Biochemist: Which surface of the target does the binder cover? The target is an HMG box domain-containing protein from Glomeraceae, possibly just one domain, and the binder is a nanobody.

Target sequence: MDFSQEVEEIRQDIANGPPLFPPPINDPNDITLRFKQKTCRRKKCITGYGLLKFFILNQTRARNNLVINKIARDLWVTTTRHNRMAYINLSNQINNIRLEKFGI

Starting nanobody: QVQLVESGGGSVQAGGSLRLSCAASGSTSSLDAMAWFRQAPGKGREGVAVIDTIPFLSDAVKGRFTISQDNAKNTLYLQMNSLKPEDTAMYYCAAYSKSSDYDSDDLSDLFDYWGQGTQVTVSS

Predicted starting complex, target first:
């Protein structure tokens, strides 16, 4: 199965939904509250790329990780450095909140 | 294991054209996508184009560059037209495995295999 039809459907969902660039939610406290996670000491810290995948999962019908990975990779590779840095900076803020609230 | 070898780089005047090739060998049936990246002196590596089922190009090269594949020969191409001095860079071929699930902000970590690069120099 090549997932081409599902990829196209999800790309259409993205086109019809909130833009992914800039990040659709830009308050790191709001994101942290909505998606409770353990501290960075015991789990991998959130990356900007991981945050992009998270928004694809939450704003589209996508439920297949392979589809999400294809779309996120293509977007991350071809978008601007400015857009990538917006995601990276936001993920760093989220990680700092998680460390502060759950300790080091 | 996949090996990638780029060719077709060189020097050209602004407005000219070049066609880059990337020959893939080894376990190529395991690949999901291939891409071109570039890195100019003193700058970070940037994505130029990626192709899996359909092509995607960066805004910087849309309308000037075309990415394509010859599946029978396991070869990736980048047709570069209307070249500008700012296109001067080392160009790298990269490939992404079907089984990969990477999570990194670094573009070079998101692809499993990389070529050694081919230099493109565009003079005014």
């Amino acid at each position: 199965m090549d997932f081409s039809q599902e990829v196209e459907e999800i790309r259409q969902d993205i086109a019809n939904g909130p833009p992914l660039f800039p990040p659709p939610i830009n308050d790191p406290n709001d994101i942290t509250l909505r998606f409770k996670q353990k501290t960075c000491r015991r789990k991998k810290c959130i990356t900007g790329y991981g945050l992009l995948k998270f928004f694809i999962l939450n704003q589209t019908r996508a439920r297949n990780n392979l589809v999400i990975n294809k779309i996120a990779r293509d977007l991350w590779v071809t978008t601007t450095r400015h857009n990538r840095m917006a995601y990276i900076n936001l993920s760093n803020q989220i990680n700092n909140i998680r460390l502060e609230k759950f300790g080091i | 294991q996949v090996q990638l070898v780029e060719s077709g780089g060189g020097s050209v005047q602004a407005g000219g054209s070049l066609r880059l090739s990337c020959a893939a060998s080894g376990s190529t049936s395991s690949l999901d996508a291939m891409a071109w990246f570039r890195q100019a002196p003193g700058k970070g590596r940037e994505g130029v184009a990626v192709i899996d089922t359909i092509p995607f190009l960066s805004d910087a090269v849309k309308g000037r560059f075309t990415i394509s594949q010859d599946n029978a020969k396991n070869t990736l191409y980048l047709q570069m037209n209307s070249l500008k001095p700012e296109d001067t860079a080392m160009y790298y071929c990269a490939a992404y495995s079907k089984s990969s699930d990477y999570d990194s902000d670094d573009l070079s970590d998101l692809f499993d295999y990389w070529g050694q690069g081919t230099q493109v120099t565009v003079s005014s």

Structural biologist: It covers a mostly helical face, including the target's charged Lys70, Arg73 and Asp74 and its largely hydrophobic Tyr49, Trp76 and Val77. Numbering is sequential along each chain, without an antibody scheme. All structures and outcomes here are computed rather than measured.

Biochemist: The first step is D32A/D101P/D105Y, in CDR1 and CDR3. What happens?

Structural biologist: It is expected to reduce affinity, so the starting design remains the running best. Ala32 loses the aspartate's salt bridges to target Lys70 and Arg73. Pro101 trades polar links to target Lys53 and Asn69 for packing against Tyr49. Tyr105 gives up hydrogen bonds to the target backbone at Gly48 and Tyr49, reaching Arg81, Met85 and Asn89 as the binder shifts. No single edit can be blamed.

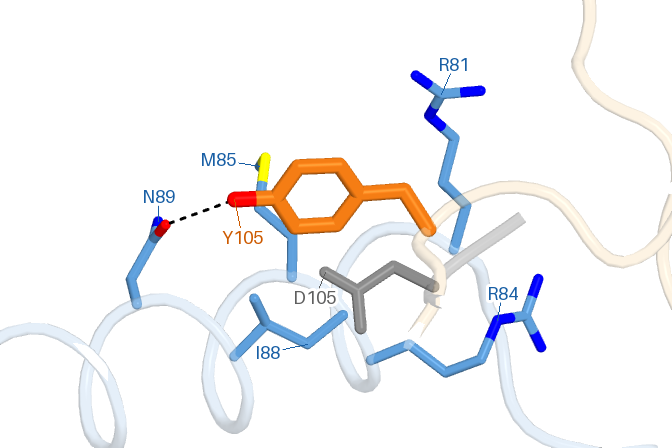
D105Y near target Arg81, Met85 and Asn89 (blue), with the old side chain gray, the new one orange and the old binder overlaid on the new pose. Throughout, dashed lines are the polar contacts of just the one model drawn; the discussion ignores those that don't recur across predictions.

Biochemist: What about D32Y/F56R/D105E, with one edit in each CDR?

Structural biologist: That is predicted to be damaging and is dropped. Tyr32 rests against target Phe3, without either salt bridge. Arg56 loses the phenylalanine's contact with target Arg11 but hydrogen-bonds to Thr78, while Glu105 pairs with target Lys44. Both steps so far remove Asp32, which suggests that its charge matters.

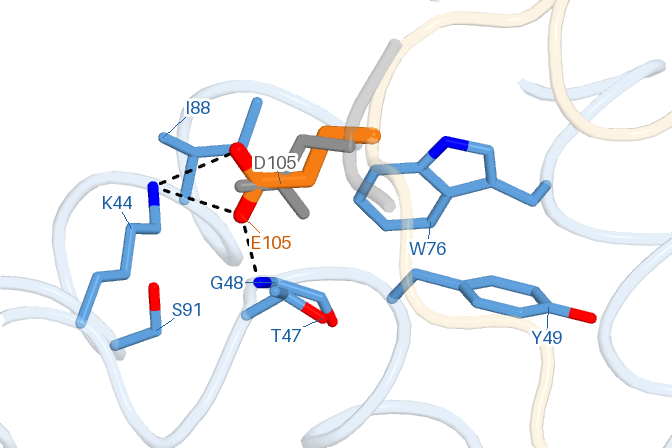
D105E with target Lys44, Gly48, Trp76 and Ile88.

Biochemist: And T53G, in CDR2?

Structural biologist: Predicted affinity is essentially unchanged, and the edit is not kept. Thr53 only grazes target Ser4, so there is probably little for glycine to lose.

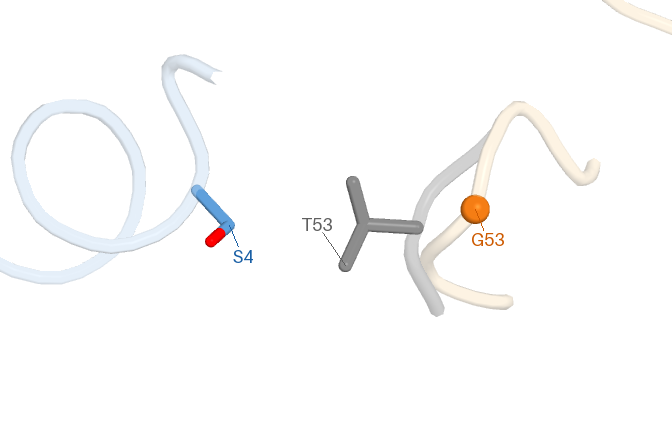
T53G beside target Ser4.

Biochemist: How does D101P/D105A fare?

Structural biologist: It is predicted to be tolerated, but is not adopted. The binder shifts, placing Pro101 against target Tyr49 and Ala105 against target Arg81 and Met85. New contacts from binder Ile54 to target Phe3, Ser4 and Val7 may offset the lost polar bonds. The first step shares Pro101 and those Ile54 contacts, so its penalty seems to come from Ala32, Tyr105 or both.

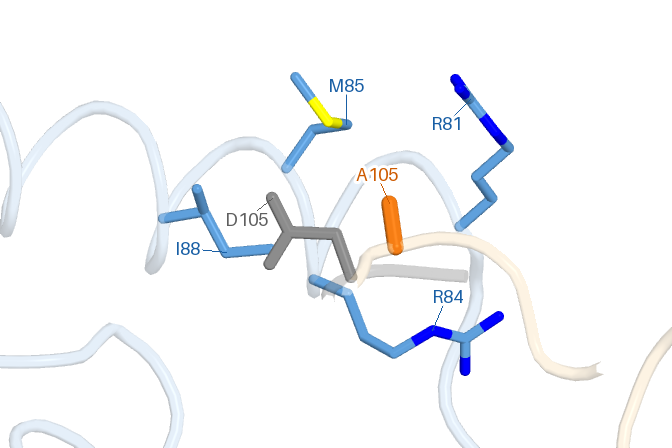
D105A near target Arg81, Arg84 and Met85, with the old binder overlaid on the new pose.

Biochemist: What does L107P do in CDR3?

Structural biologist: It is expected to enhance affinity and becomes the running best. Proline touches the same target residues as leucine: Trp76, Val77 and Arg84. Elsewhere, binder Phe56 gains target Leu75 and Thr78, while binder Phe111 loses target Arg73. Proline restricts the backbone and may steady the loop, though the contacts alone do not explain the gain.

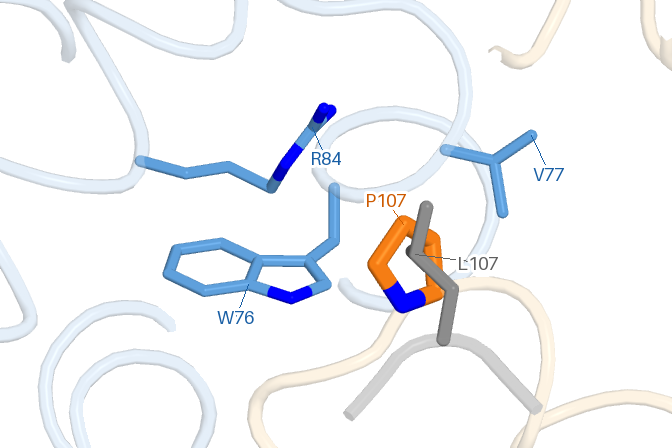
L107P with target Trp76, Val77 and Arg84.

Biochemist: And Y96Q/L110F, also in CDR3?

Structural biologist: The pair is predicted to be advantageous, and both edits join Pro107 in the running best. Tyr96 only brushes target Arg73 by now, whereas Gln96 hydrogen-bonds to it. Phe110 keeps leucine's contacts with target Tyr49 and Arg73 and adds Trp76 and Val77. The broader ring plausibly covers this hydrophobic patch more fully, but the credit cannot be divided.

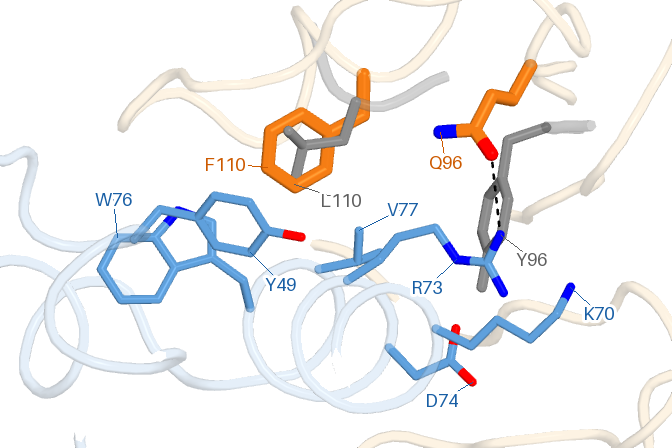
Y96Q/L110F with target Tyr49, Arg73, Trp76 and Val77.

Biochemist: What comes of D52W/Q96E/S104F, across CDR2 and CDR3?

Structural biologist: Expected affinity stays level, so the running best stands. Trp52 exchanges salt bridges with target Lys70 and Arg73 for packing against Phe3, Val67 and Lys70. Glu96 now pairs with both basic residues, perhaps replacing the lost charge. Phe104, like serine, hardly reaches the target.

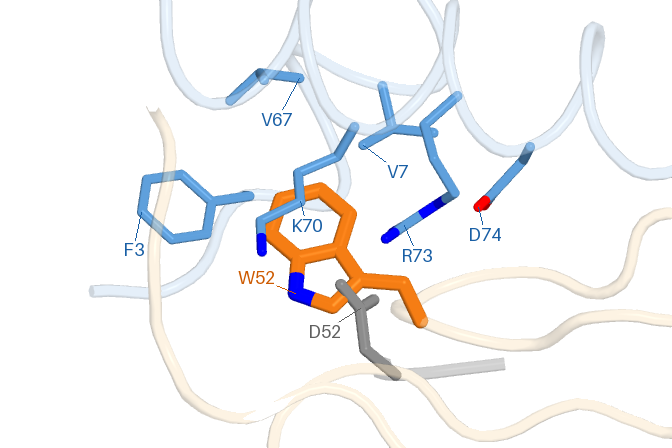
D52W with target Phe3, Val67, Lys70 and Arg73.

Biochemist: And S58M/Y102A, in the same two loops?

Structural biologist: This step is predicted to be tolerated, without being carried forward. Met58 has less contact with target Thr78 than serine does. Position 102 only skims target Tyr49 either way, so its ring appears dispensable.

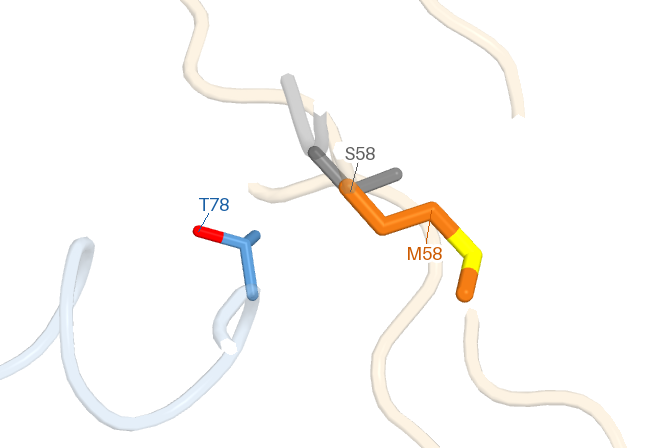
S58M beside target Thr78.

Biochemist: What happens with Q96A alone?

Structural biologist: No real change in affinity is expected, and Gln96 stays. Alanine cannot make the hydrogen bond to target Arg73, and binder Asp52 loses its salt bridge to target Lys70. Neither link seems essential here.

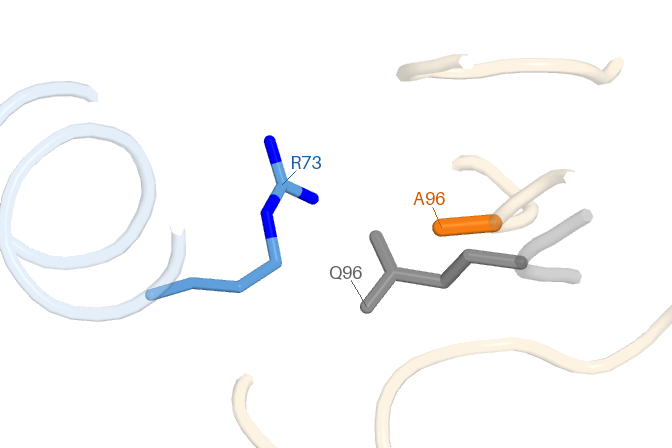
Q96A beside target Arg73.

Biochemist: How about D105S/P107Y?

Structural biologist: It is expected to reduce affinity and is set aside. Ser105 keeps the hydrogen bond to target Gly48 but loses the one to Tyr49. Tyr107 retains target Val77 and Arg84 but not Trp76, and binder Asp32 parts from target Lys70. Either edit could be responsible.

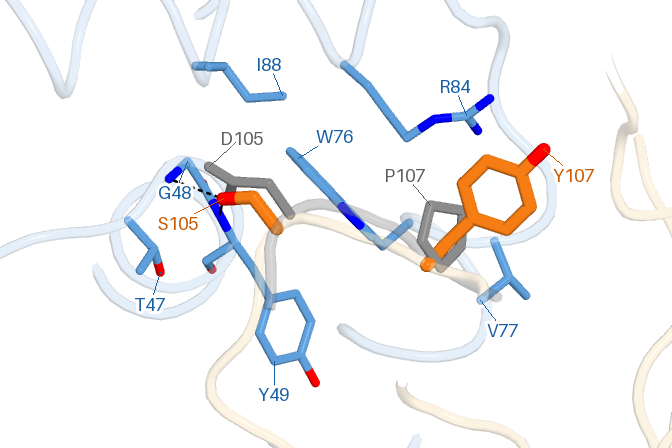
D105S/P107Y with target Gly48, Tyr49, Trp76, Val77 and Arg84.

Biochemist: And S58H/P107W?

Structural biologist: That is predicted to be severely damaging, so neither edit is kept. Trp107 loses target Trp76 and Val77, holding only Arg84. His58 replaces serine's packing against target Thr78 with glancing contacts. Since leucine and proline both reach all three partners of position 107, I infer that large aromatics fit poorly there, although neither aromatic appears as a lone edit.

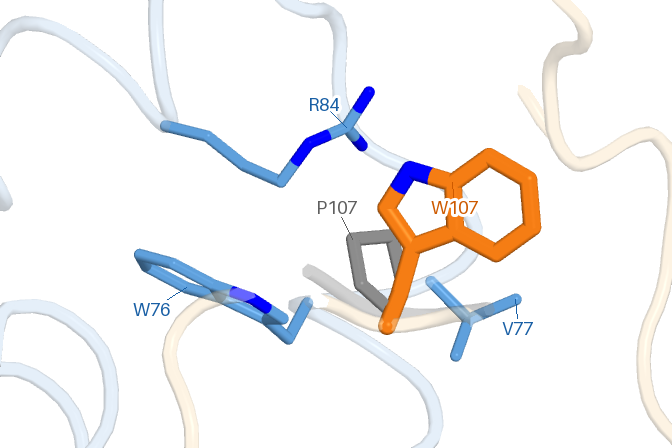
P107W with target Trp76, Val77 and Arg84.

Biochemist: What does Y102V/D106N do in CDR3?

Structural biologist: It is predicted to be neutral, leaving the running best in place. Val102 stays at the fringe of target Tyr49, and Asn106 loses only a faint contact with target Trp76. Both positions look peripheral.

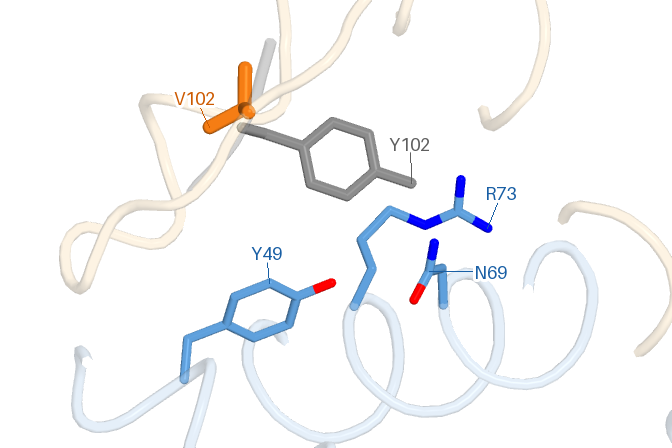
Y102V with target Tyr49, Asn69 and Arg73.

Biochemist: And F111H, further along that loop?

Structural biologist: This edit is expected to reduce affinity, so Phe111 stays. Phenylalanine lies against target Val77, which histidine scarcely reaches. A smaller, more polar ring is probably a poorer partner for valine's methyl groups.

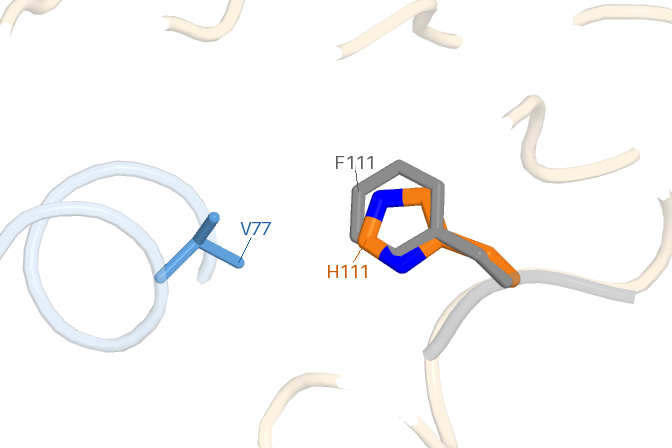
F111H beside target Val77.

Biochemist: How does L57G/S104N/D105Q turn out?

Structural biologist: The combination is predicted to be damaging and is discarded. Gly57, in CDR2, loses a light touch on target Thr78, and position 104 remains marginal. Gln105 loses the hydrogen bond to the backbone of target Tyr49. Packing also lapses between binder Phe56, Ser58 and Phe110 and target Asp74, Thr78 and Trp76, respectively. The missing bond or glycine's flexibility could contribute.

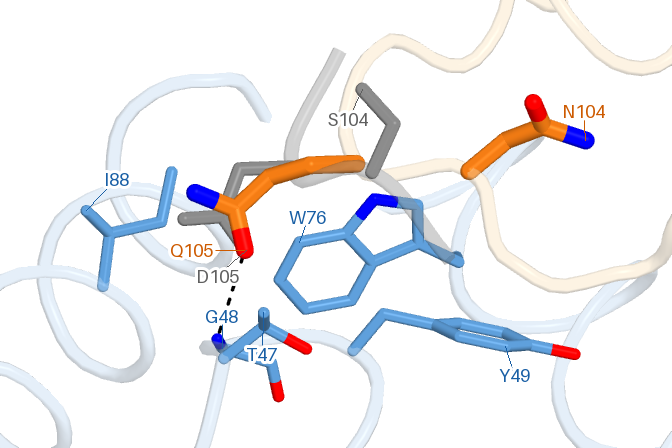
S104N/D105Q with target Thr47, Gly48, Tyr49 and Trp76.

Biochemist: What about T53S/D101W/Y102V?

Structural biologist: It is expected to enhance affinity, and all three edits enter the running best. Asp101 has no stable target contact by this stage, whereas Trp101 lies against target Leu66, Asn69, Lys70 and Arg73. Its broad ring can cover both leucine and the hydrocarbon stems of lysine and arginine. Ser53 and Val102 remain marginal, making tryptophan the likeliest cause, though no step isolates it.

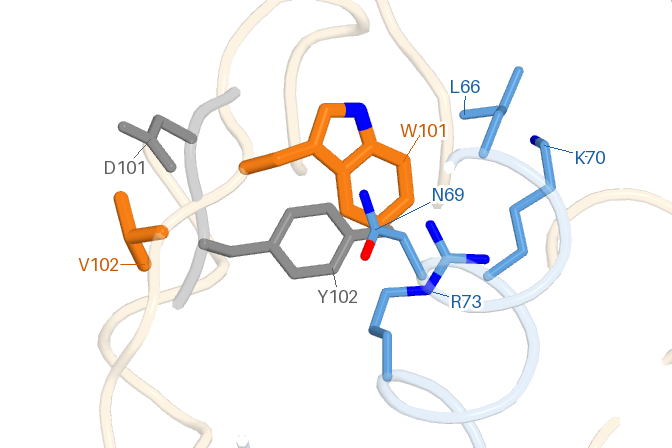
D101W/Y102V near target Leu66, Asn69, Lys70 and Arg73, with the old binder overlaid on the new pose.

Biochemist: And V50I/D105V?

Structural biologist: This pair is predicted to be damaging and is not retained. Ile50, in CDR2, adds target Arg73 to valine's contact with Asp74. Val105 still touches target Ile88 but loses the hydrogen bonds to Gly48, Tyr49 and Trp76, and binder Trp101 slips off target Leu66. Losing the polar anchor at 105 is a plausible cause, but Ile50 may contribute.

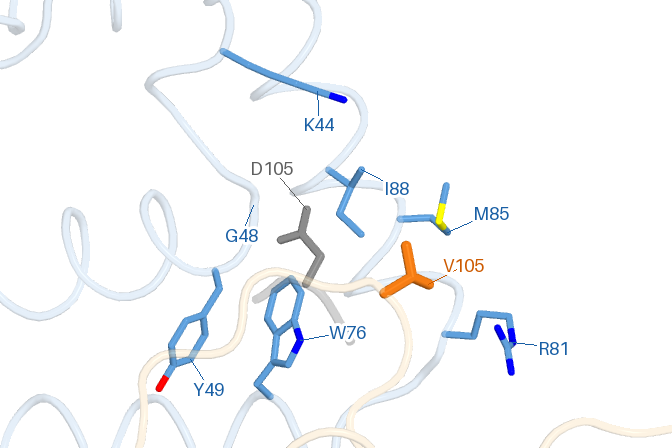
D105V with target Gly48, Tyr49, Trp76 and Ile88.

Biochemist: What follows from S58A/F110L?

Structural biologist: It is predicted to be tolerated, and the running best is unchanged. Ala58 still meets target Thr78. Leu110 gives up target Trp76 and Val77, while binder Asp103 and Asp105 gain packing against target Thr47. With Q96A also neutral, the earlier gain from Y96Q/L110F cannot be pinned on either residue.

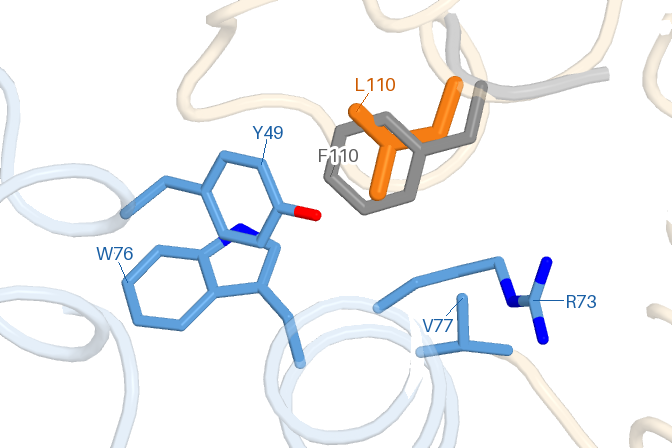
F110L with target Tyr49, Arg73, Trp76 and Val77.

Biochemist: Which design is best overall?

Structural biologist: The one carrying T53S/Y96Q/D101W/Y102V/L107P/L110F. Together these edits are expected to enhance affinity greatly over the start, and the interface is modelled with confidence.

Final nanobody: QVQLVESGGGSVQAGGSLRLSCAASGSTSSLDAMAWFRQAPGKGREGVAVIDSIPFLSDAVKGRFTISQDNAKNTLYLQMNSLKPEDTAMYYCAAQSKSSWVDSDDPSDFFDYWGQGTQVTVSS

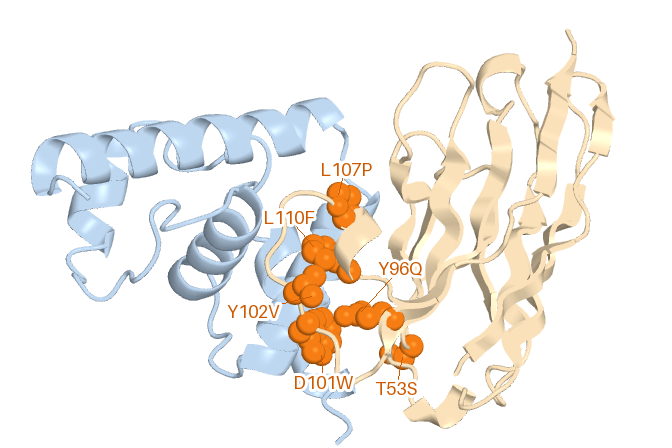
The final complex, with the target pale blue, the binder pale orange and side chains that differ from the start as orange spheres.

Biochemist: So what does this target want from a binder?

Structural biologist: The predictions favor acidic side chains facing target Lys70 and Arg73, supplied here by binder Asp32 and Asp52, with a broad aromatic at 101 alongside. They also favor hydrophobic cover around target Trp76 and Val77: the binder's compact Pro107, Phe111, and either phenylalanine or leucine at 110. The binder's framework Phe37 also meets that valine, and its Phe56 covers target Leu75 and Thr78.

At binder position 105, they favor aspartate bonding to the target backbone. Every replacement comes with other edits, and only the alanine variant holds level, in a shifted pose. Binder positions 53, 96 and 102 look permissive. The changes to avoid are histidine at 111 and, with less certainty about the individual edits, bulky aromatics at 107 and removal of the charge at 32.